# Shaping a minibinder against GrpE

Our target is the nucleotide exchange factor GrpE from Cyanobacteriota: MTLSSKQDYTQLLQQLMQRLGFSSYRQLSRSAGVSEKQLRRLRSGEVSQIRVETLLKLSQALQVSASELLATFSLESTAPASQFTGDEVEALRQEYQRLQAKSEQQQEALRQEFQQSSLQTLESWLLQWPTAAHAAQQNPQLPAVRLVPLVRPMEQLLQEWGVEAIASVGSELPYDPQWHQLMEGTAKFGEIVRVRYTGYRWQEKLLYRAKVSPVVDASQV

We begin with this minibinder of 86 residues: SAYLRFRRALDRYLIRHMGVDLSGASASANPSDDEMERWFSLALINMHGADPSDPDVQAARRAMRELARNNPVLREMLEQAERDAQ

Folding the sequences together gives this model.
Amino acid sequence: MTLSSKQDYTQLLQQLMQRLGFSSYRQLSRSAGVSEKQLRRLRSGEVSQIRVETLLKLSQALQVSASELLATFSLESTAPASQFTGDEVEALRQEYQRLQAKSEQQQEALRQEFQQSSLQTLESWLLQWPTAAHAAQQNPQLPAVRLVPLVRPMEQLLQEWGVEAIASVGSELPYDPQWHQLMEGTAKFGEIVRVRYTGYRWQEKLLYRAKVSPVVDASQV
Amino acid sequence: SAYLRFRRALDRYLIRHMGVDLSGASASANPSDDEMERWFSLALINMHGADPSDPDVQAARRAMRELARNNPVLREMLEQAERDAQ
């Protein structure tokens, strides 16, 4: 018998990938922790030649049970539903449960680590601000400028997250409409404006443009 | 170091005169300018108008002058606080 019963499951795999938000086989390969060669085996109906560990990784990434993968991507139209014994099916289920539990534990650990790191950066503000605010309420003659250094940990936390202020309030700088929004009047690109409210960007994303005013009186226009 | 002596003097003042215990807060042996300025500012806030004859006030002010000796920003903060107290 020289004819191959090879099937092409590329379209089926692509449909699963679209539902789950994978845009390429490379992305799926990285997310699941399997080689692109194993994805080619799945597409060509060679699912029975894929190791159990790899099938479990694909099952988790594609949100489909290992038995459903075997049934769906199988070459055998009349063959047995599975090449695995009952003991092998049970081992697959137990390993899937272990991987899922480990993933949940890692997610919780990362959340706790982030919260603890944030608290460490904010430590001095957490301890200093209530005492300083109380003293300011008890003494209205206290110069307000003494409070300014105490908020610097908040700025440090934002910097650690990749949030940057676009401009310093009160500074004068060349107008750029990509990063600045005029509150009033008009300005040409590069004309000097004064920053009234800073804007922010998060990494490379604009959150808010800095709000600026022309240095000259706009009412004269 | 002068910074750690300042922190201990500030802790003592806050406990004895304000009932506030911040001695558990971390104190670097080699503090950044930002850490020094935050704690220096806290001291100036809480000691504003304090009795100059009080031994804890005197000890804290001495530690602050020592720390400010080689730090122009802290020195200006201290000088401004003295002007504000006139």

The site on GrpE runs from Glu123 to Pro153. One helical stretch carries Ser124, Leu127, Gln128, Thr131, Ala132 and Ala135. A loop follows, with Asn139, Gln141, Leu142 and Pro143, and then another helical stretch presents Arg146, Leu147, Pro149, Leu150 and Arg152.

Every structure and binding effect here is computed, and none is measured. We compare each design with the parent sequence, meaning the best one so far, and all substitutions are in the binder.

## N46T

We start in helix 2, replacing Asn46 with threonine. The starting binder has no reliable placement on GrpE, so we cannot say what Asn46 touches. With N46T in place, the binder is predicted to hold the target more loosely. Its placement is also uncertain, leaving no contacts to explain the loss. We keep Asn46.

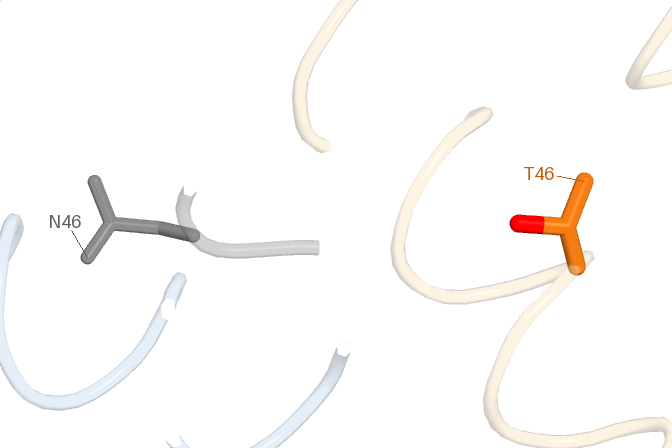
N46T, with the old binder overlaid on the new pose, the old side chain gray and the new orange; target residues, blue elsewhere, are too distant to draw. Throughout, dashed lines are the polar contacts of just the one model drawn; only those that persist from model to model count as bonds in the text.

## D34F

Asp34, also in helix 2 and without assignable contacts, becomes phenylalanine. This design's affinity is estimated to be close to that of the parent sequence. The ring lies against the target's Arg152, apparently to no net benefit, so Asp34 stays.

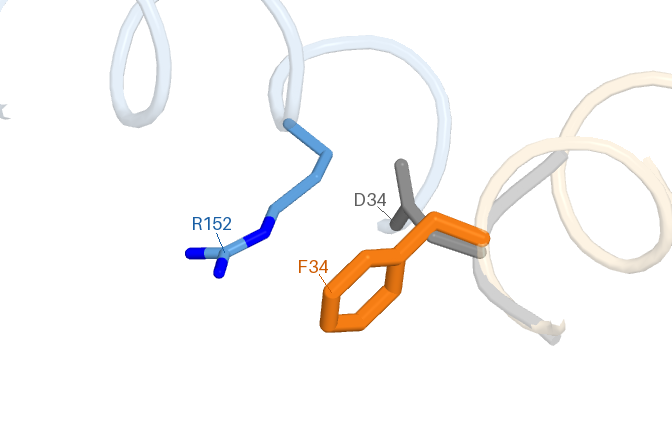
D34F beside the target's Arg152.

## H48F

Now we put phenylalanine in place of His48, a loop residue whose partners are likewise unknown. Due to H48F, the modelled interaction is reinforced. Phe48 settles against the target's loop at Asn139, Gln141, Leu142 and Pro143. A nonpolar ring probably suits the leucine and proline better than polar histidine does, giving the binder an anchor. This becomes the parent sequence.

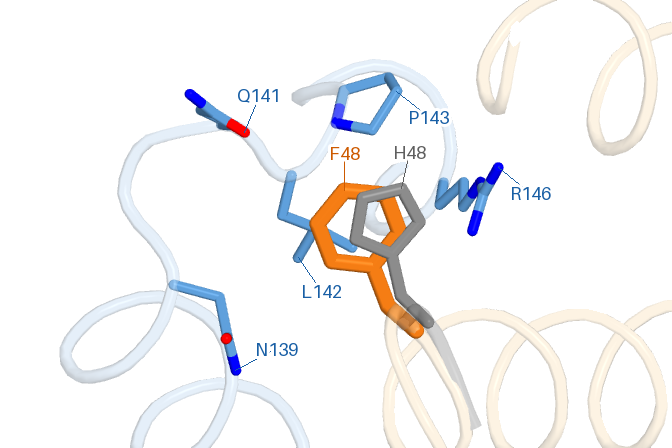
H48F with the target's Asn139, Gln141, Leu142, Pro143 and Arg146.

## L42F

Leu42 in helix 2 rests on the target's Gln128 and Ala132, and we enlarge it to phenylalanine. Given L42F, we would expect greatly diminished binding. The binder no longer has a dependable position on GrpE, so the contacts cannot tell us why this sequence responds so badly. The parent sequence stands.

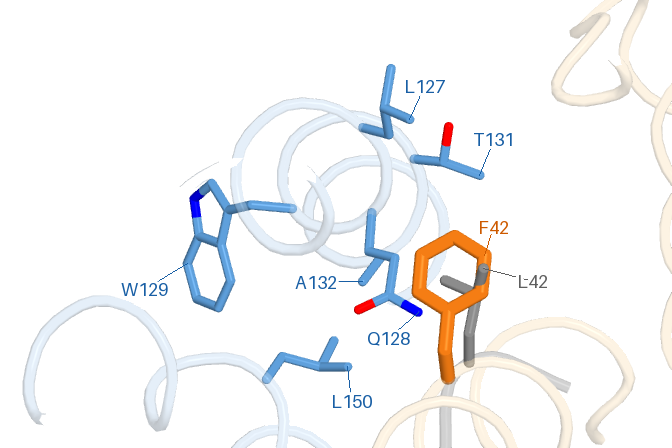
L42F overlaid on the earlier pose, near the target's Gln128, Thr131, Ala132 and Leu150.

## I45L

One turn along, Ile45 nestles among the target's Ala132, Leu142, Arg146 and Leu147. We exchange it for its isomer, leucine. The predicted effect on target engagement is a large reduction, and no convincing placement remains. Both side chains are hydrophobic and equal in size, so this patch probably cares where the chain branches. We retain Ile45.

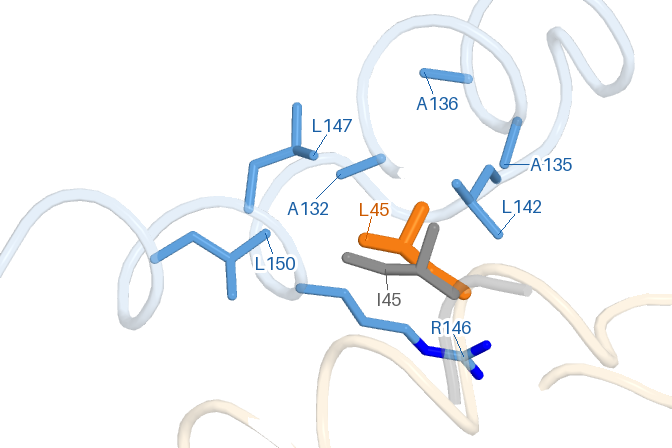
I45L among the target's Ala132, Leu142, Arg146, Leu147 and Leu150.

## L10N, L42F and A81S

Here three substitutions arrive together. Leu10 in helix 1, with no lasting target contact, becomes asparagine. Leu42, against the target's Gln128 and Ala132, becomes phenylalanine. Ala81 in helix 4, which grazes the target's Arg146, becomes serine. Owing to this combination, the complex is predicted to strengthen.

Phe42 keeps leucine's partners and adds the target's Thr131 and Leu150. Asn10 still makes no steady contact, and Ser81 still only grazes Arg146. Elsewhere, the binder's Met18 gains packing against Thr131, while its Asp84 loses packing against Pro143.

The ring plausibly fills the interface more fully, yet L42F alone was strongly disfavored. Its effect seems to depend on one or both companions, in a way the contacts do not explain. We carry all three forward.

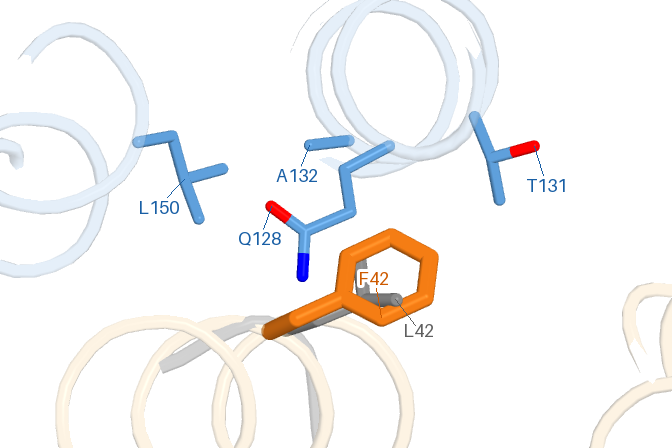
L42F with the target's Gln128, Thr131, Ala132 and Leu150.

## V20I, F42Q and F48I

Val20, a loop residue that brushes the target's Thr131, becomes isoleucine. Phe42, reaching from Gln128 to Leu150 on the target, becomes glutamine, and Phe48, against the target's loop, becomes isoleucine. Once these substitutions are made, the binder is expected to bind far more loosely. It cannot be placed reliably. Losing both rings is a likely cause, though we cannot separate the three changes. None is kept.

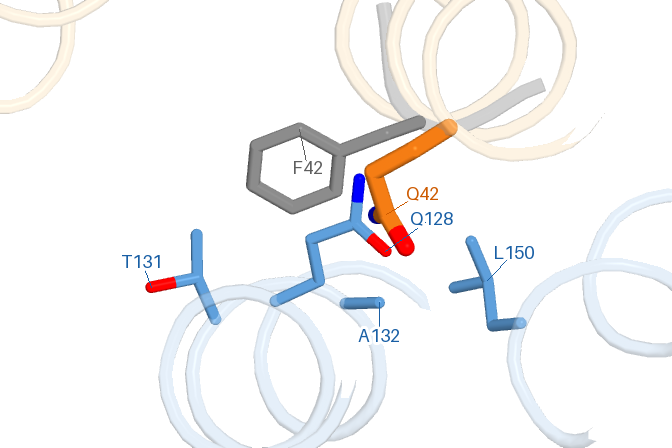
F42Q overlaid on the earlier pose, with the target's Gln128, Thr131, Ala132 and Leu150.

## F48L

What if only Phe48 changes, to leucine? Its ring covers the target's Asn139, Gln141, Leu142 and Pro143. The estimated affinity is lower than that of the parent sequence. Leucine still meets Asn139 and Leu142 but gives up Gln141 and Pro143, suggesting that this loop rewards a broad, flat side chain. Phe48 stays.

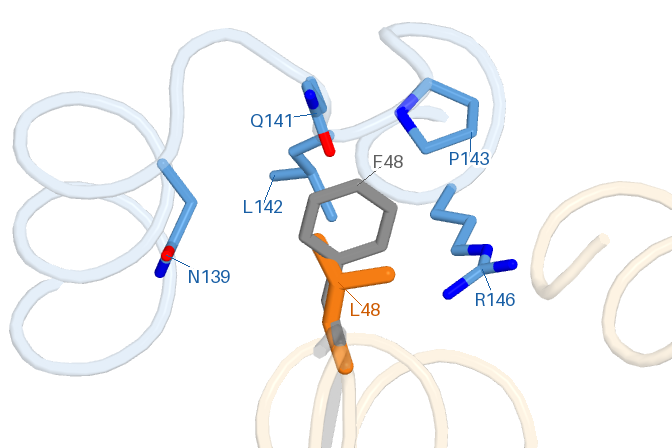
F48L with the target's Asn139, Gln141, Leu142, Pro143 and Arg146.

## F42R

Next, arginine replaces Phe42, which contacts the target's Gln128, Thr131, Ala132 and Leu150. Due to F42R, the computed interaction is severely undermined. No trustworthy arrangement emerges, perhaps because burying a charge among these uncharged residues is costly. We keep Phe42.

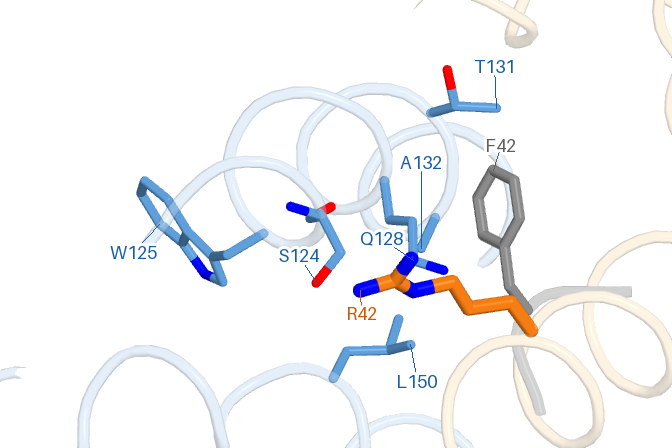
F42R overlaid on the earlier pose, near the target's Gln128, Thr131, Ala132 and Leu150.

## D34Q

In the current parent sequence, Asp34 forms a salt bridge with the target's Arg152. We change it to glutamine. Given D34Q, the model expects much poorer binding, and the binder's position becomes uncertain. Glutamine is longer and neutral, so losing the charge pair is a plausible cause. D34F also removed the charge, but from a binder with no settled pose to lose. Asp34 remains.

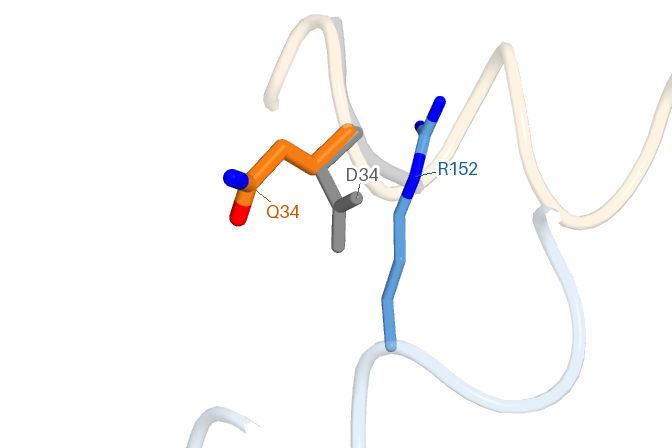
D34Q overlaid on the earlier pose, beside the target's Arg152.

## N46V

We return to Asn46, now in light contact with the target's Thr131 and Ala135, and try valine. Predicted target engagement improves relative to the parent sequence. Val46 merely skims Thr131, so added contacts do not explain the gain. A fully nonpolar side chain may be easier to shield from water here than asparagine or threonine, although threonine was tested in a different parent sequence. We carry Val46 forward.

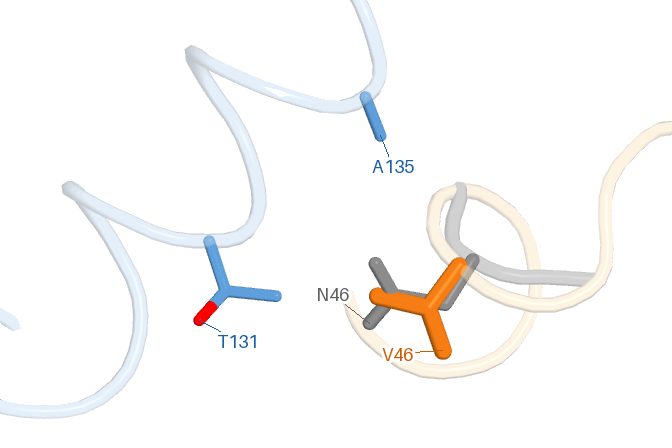
N46V near the target's Thr131 and Ala135.

## W39S

Trp39 in helix 2 lies across the target's Ser124 and Gln128, and we replace it with serine. Owing to W39S, the modelled complex weakens. Ser39 only just reaches Gln128 and is probably too small to cover this face of the target's helix. We retain Trp39.

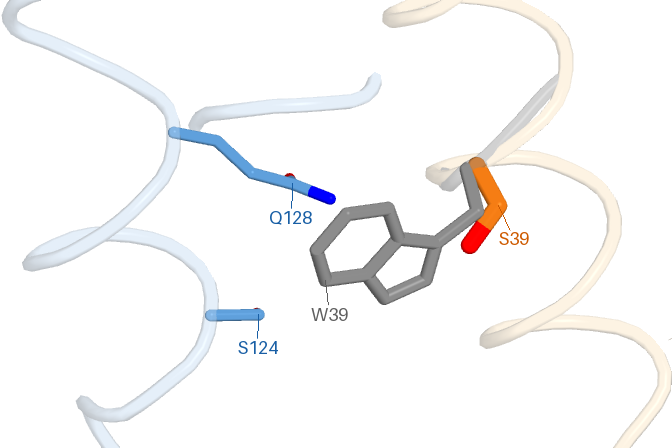
W39S with the target's Ser124 and Gln128.

## L22P

Leu22, in a binder loop, leans on the target's Leu127. We make it proline. With L22P, the binder is predicted to hold on much more loosely, and it has no clear docking position. Proline may both remove a hydrophobic contact and restrict the loop's backbone. Leu22 stays.

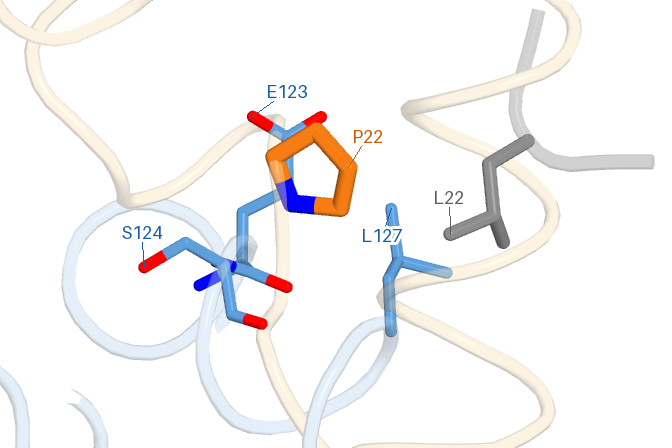
L22P overlaid on the earlier pose, with the target's Glu123, Ser124 and Leu127.

## D34N

Now Asp34, paired with the target's Arg152, becomes asparagine. This design's affinity is estimated to be far below that of the parent sequence, and its placement is unresolved. Asparagine nearly matches aspartate in shape, so alongside D34Q this points to the negative charge as what matters. We keep Asp34.

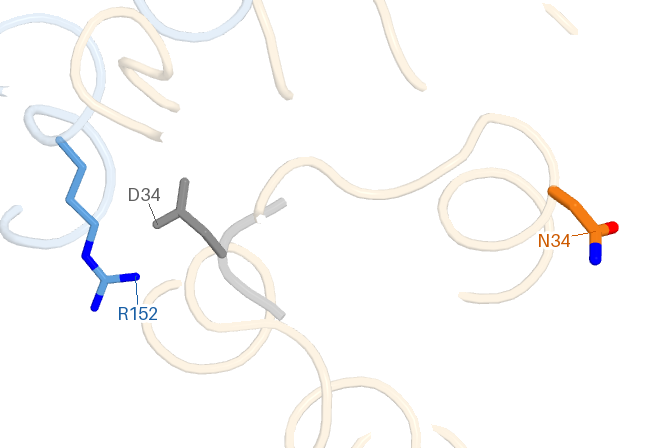
D34N overlaid on the earlier pose, beside the target's Arg152.

## L14Y, M18E and D84Y

In helix 1, Leu14 brushes the target's Thr131 and Met18 presses against it; they become tyrosine and glutamate, respectively. In helix 4, Asp84, which forms a salt bridge with the target's Arg146, becomes tyrosine. Due to these substitutions, the predicted interaction is badly undermined, with no dependable pose. A lost salt bridge, a new charge or extra bulk could each contribute, and we cannot tell which does. None is adopted.

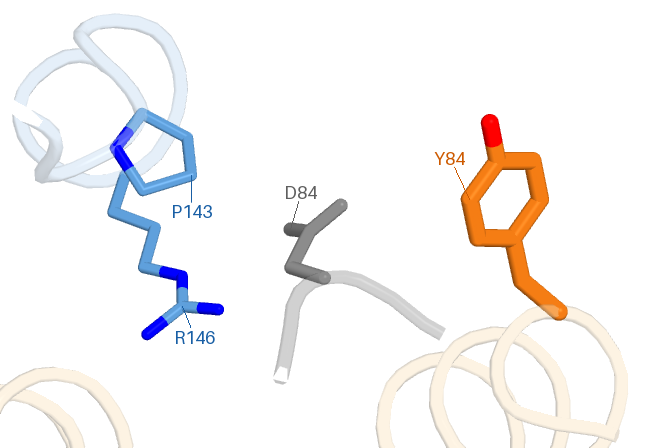
D84Y overlaid on the earlier pose, with the target's Pro143 and Arg146.

## L10N, L42F, N46V, H48F and A81S together

The best design overall carries these five substitutions: SAYLRFRRANDRYLIRHMGVDLSGASASANPSDDEMERWFSFALIVMFGADPSDPDVQAARRAMRELARNNPVLREMLEQSERDAQ

It is predicted to bind far better than the starting sequence, and its interface is modelled with confidence.

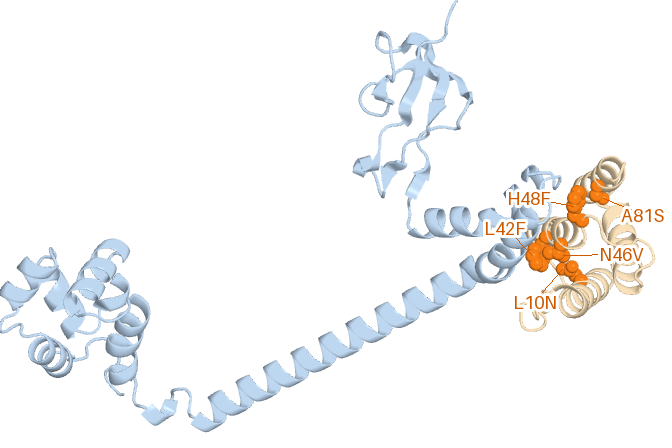
The final complex, with GrpE pale blue, the binder pale orange and the side chains that differ from the start as orange spheres.

## What GrpE wants from a binder

The predictions favor a hydrophobic center built on the binder's helix 2. That means a large side chain, Trp39, over the target's Ser124 and Gln128, and the particular shape of Ile45 against its Ala132, Leu142 and Leu147. Between them, Phe42 is favored in the company of Asn10 and Ser81, while small, nonpolar Val46 suits the edge. In the binder's loops, aromatic Phe48 covers the target's Leu142 and Pro143, and Leu22 meets its Leu127.

Polar contacts surround this center. The binder's Asp34 and Glu37 pair with the target's Arg152, and its Asp84 with Arg146. Its Ser26 and Arg38 hydrogen bond to the target's Glu123 and Ser124, respectively, and its Ser41 and Leu44 backbone bond to Arg146. Of these, only Asp34 was varied alone.

The predictions argue against neutralizing position 34, shrinking 39 or 48, putting arginine at 42, shifting the branch at 45, or placing proline at 22. They also favor judging each substitution in context, since the same change can fare very differently in another sequence.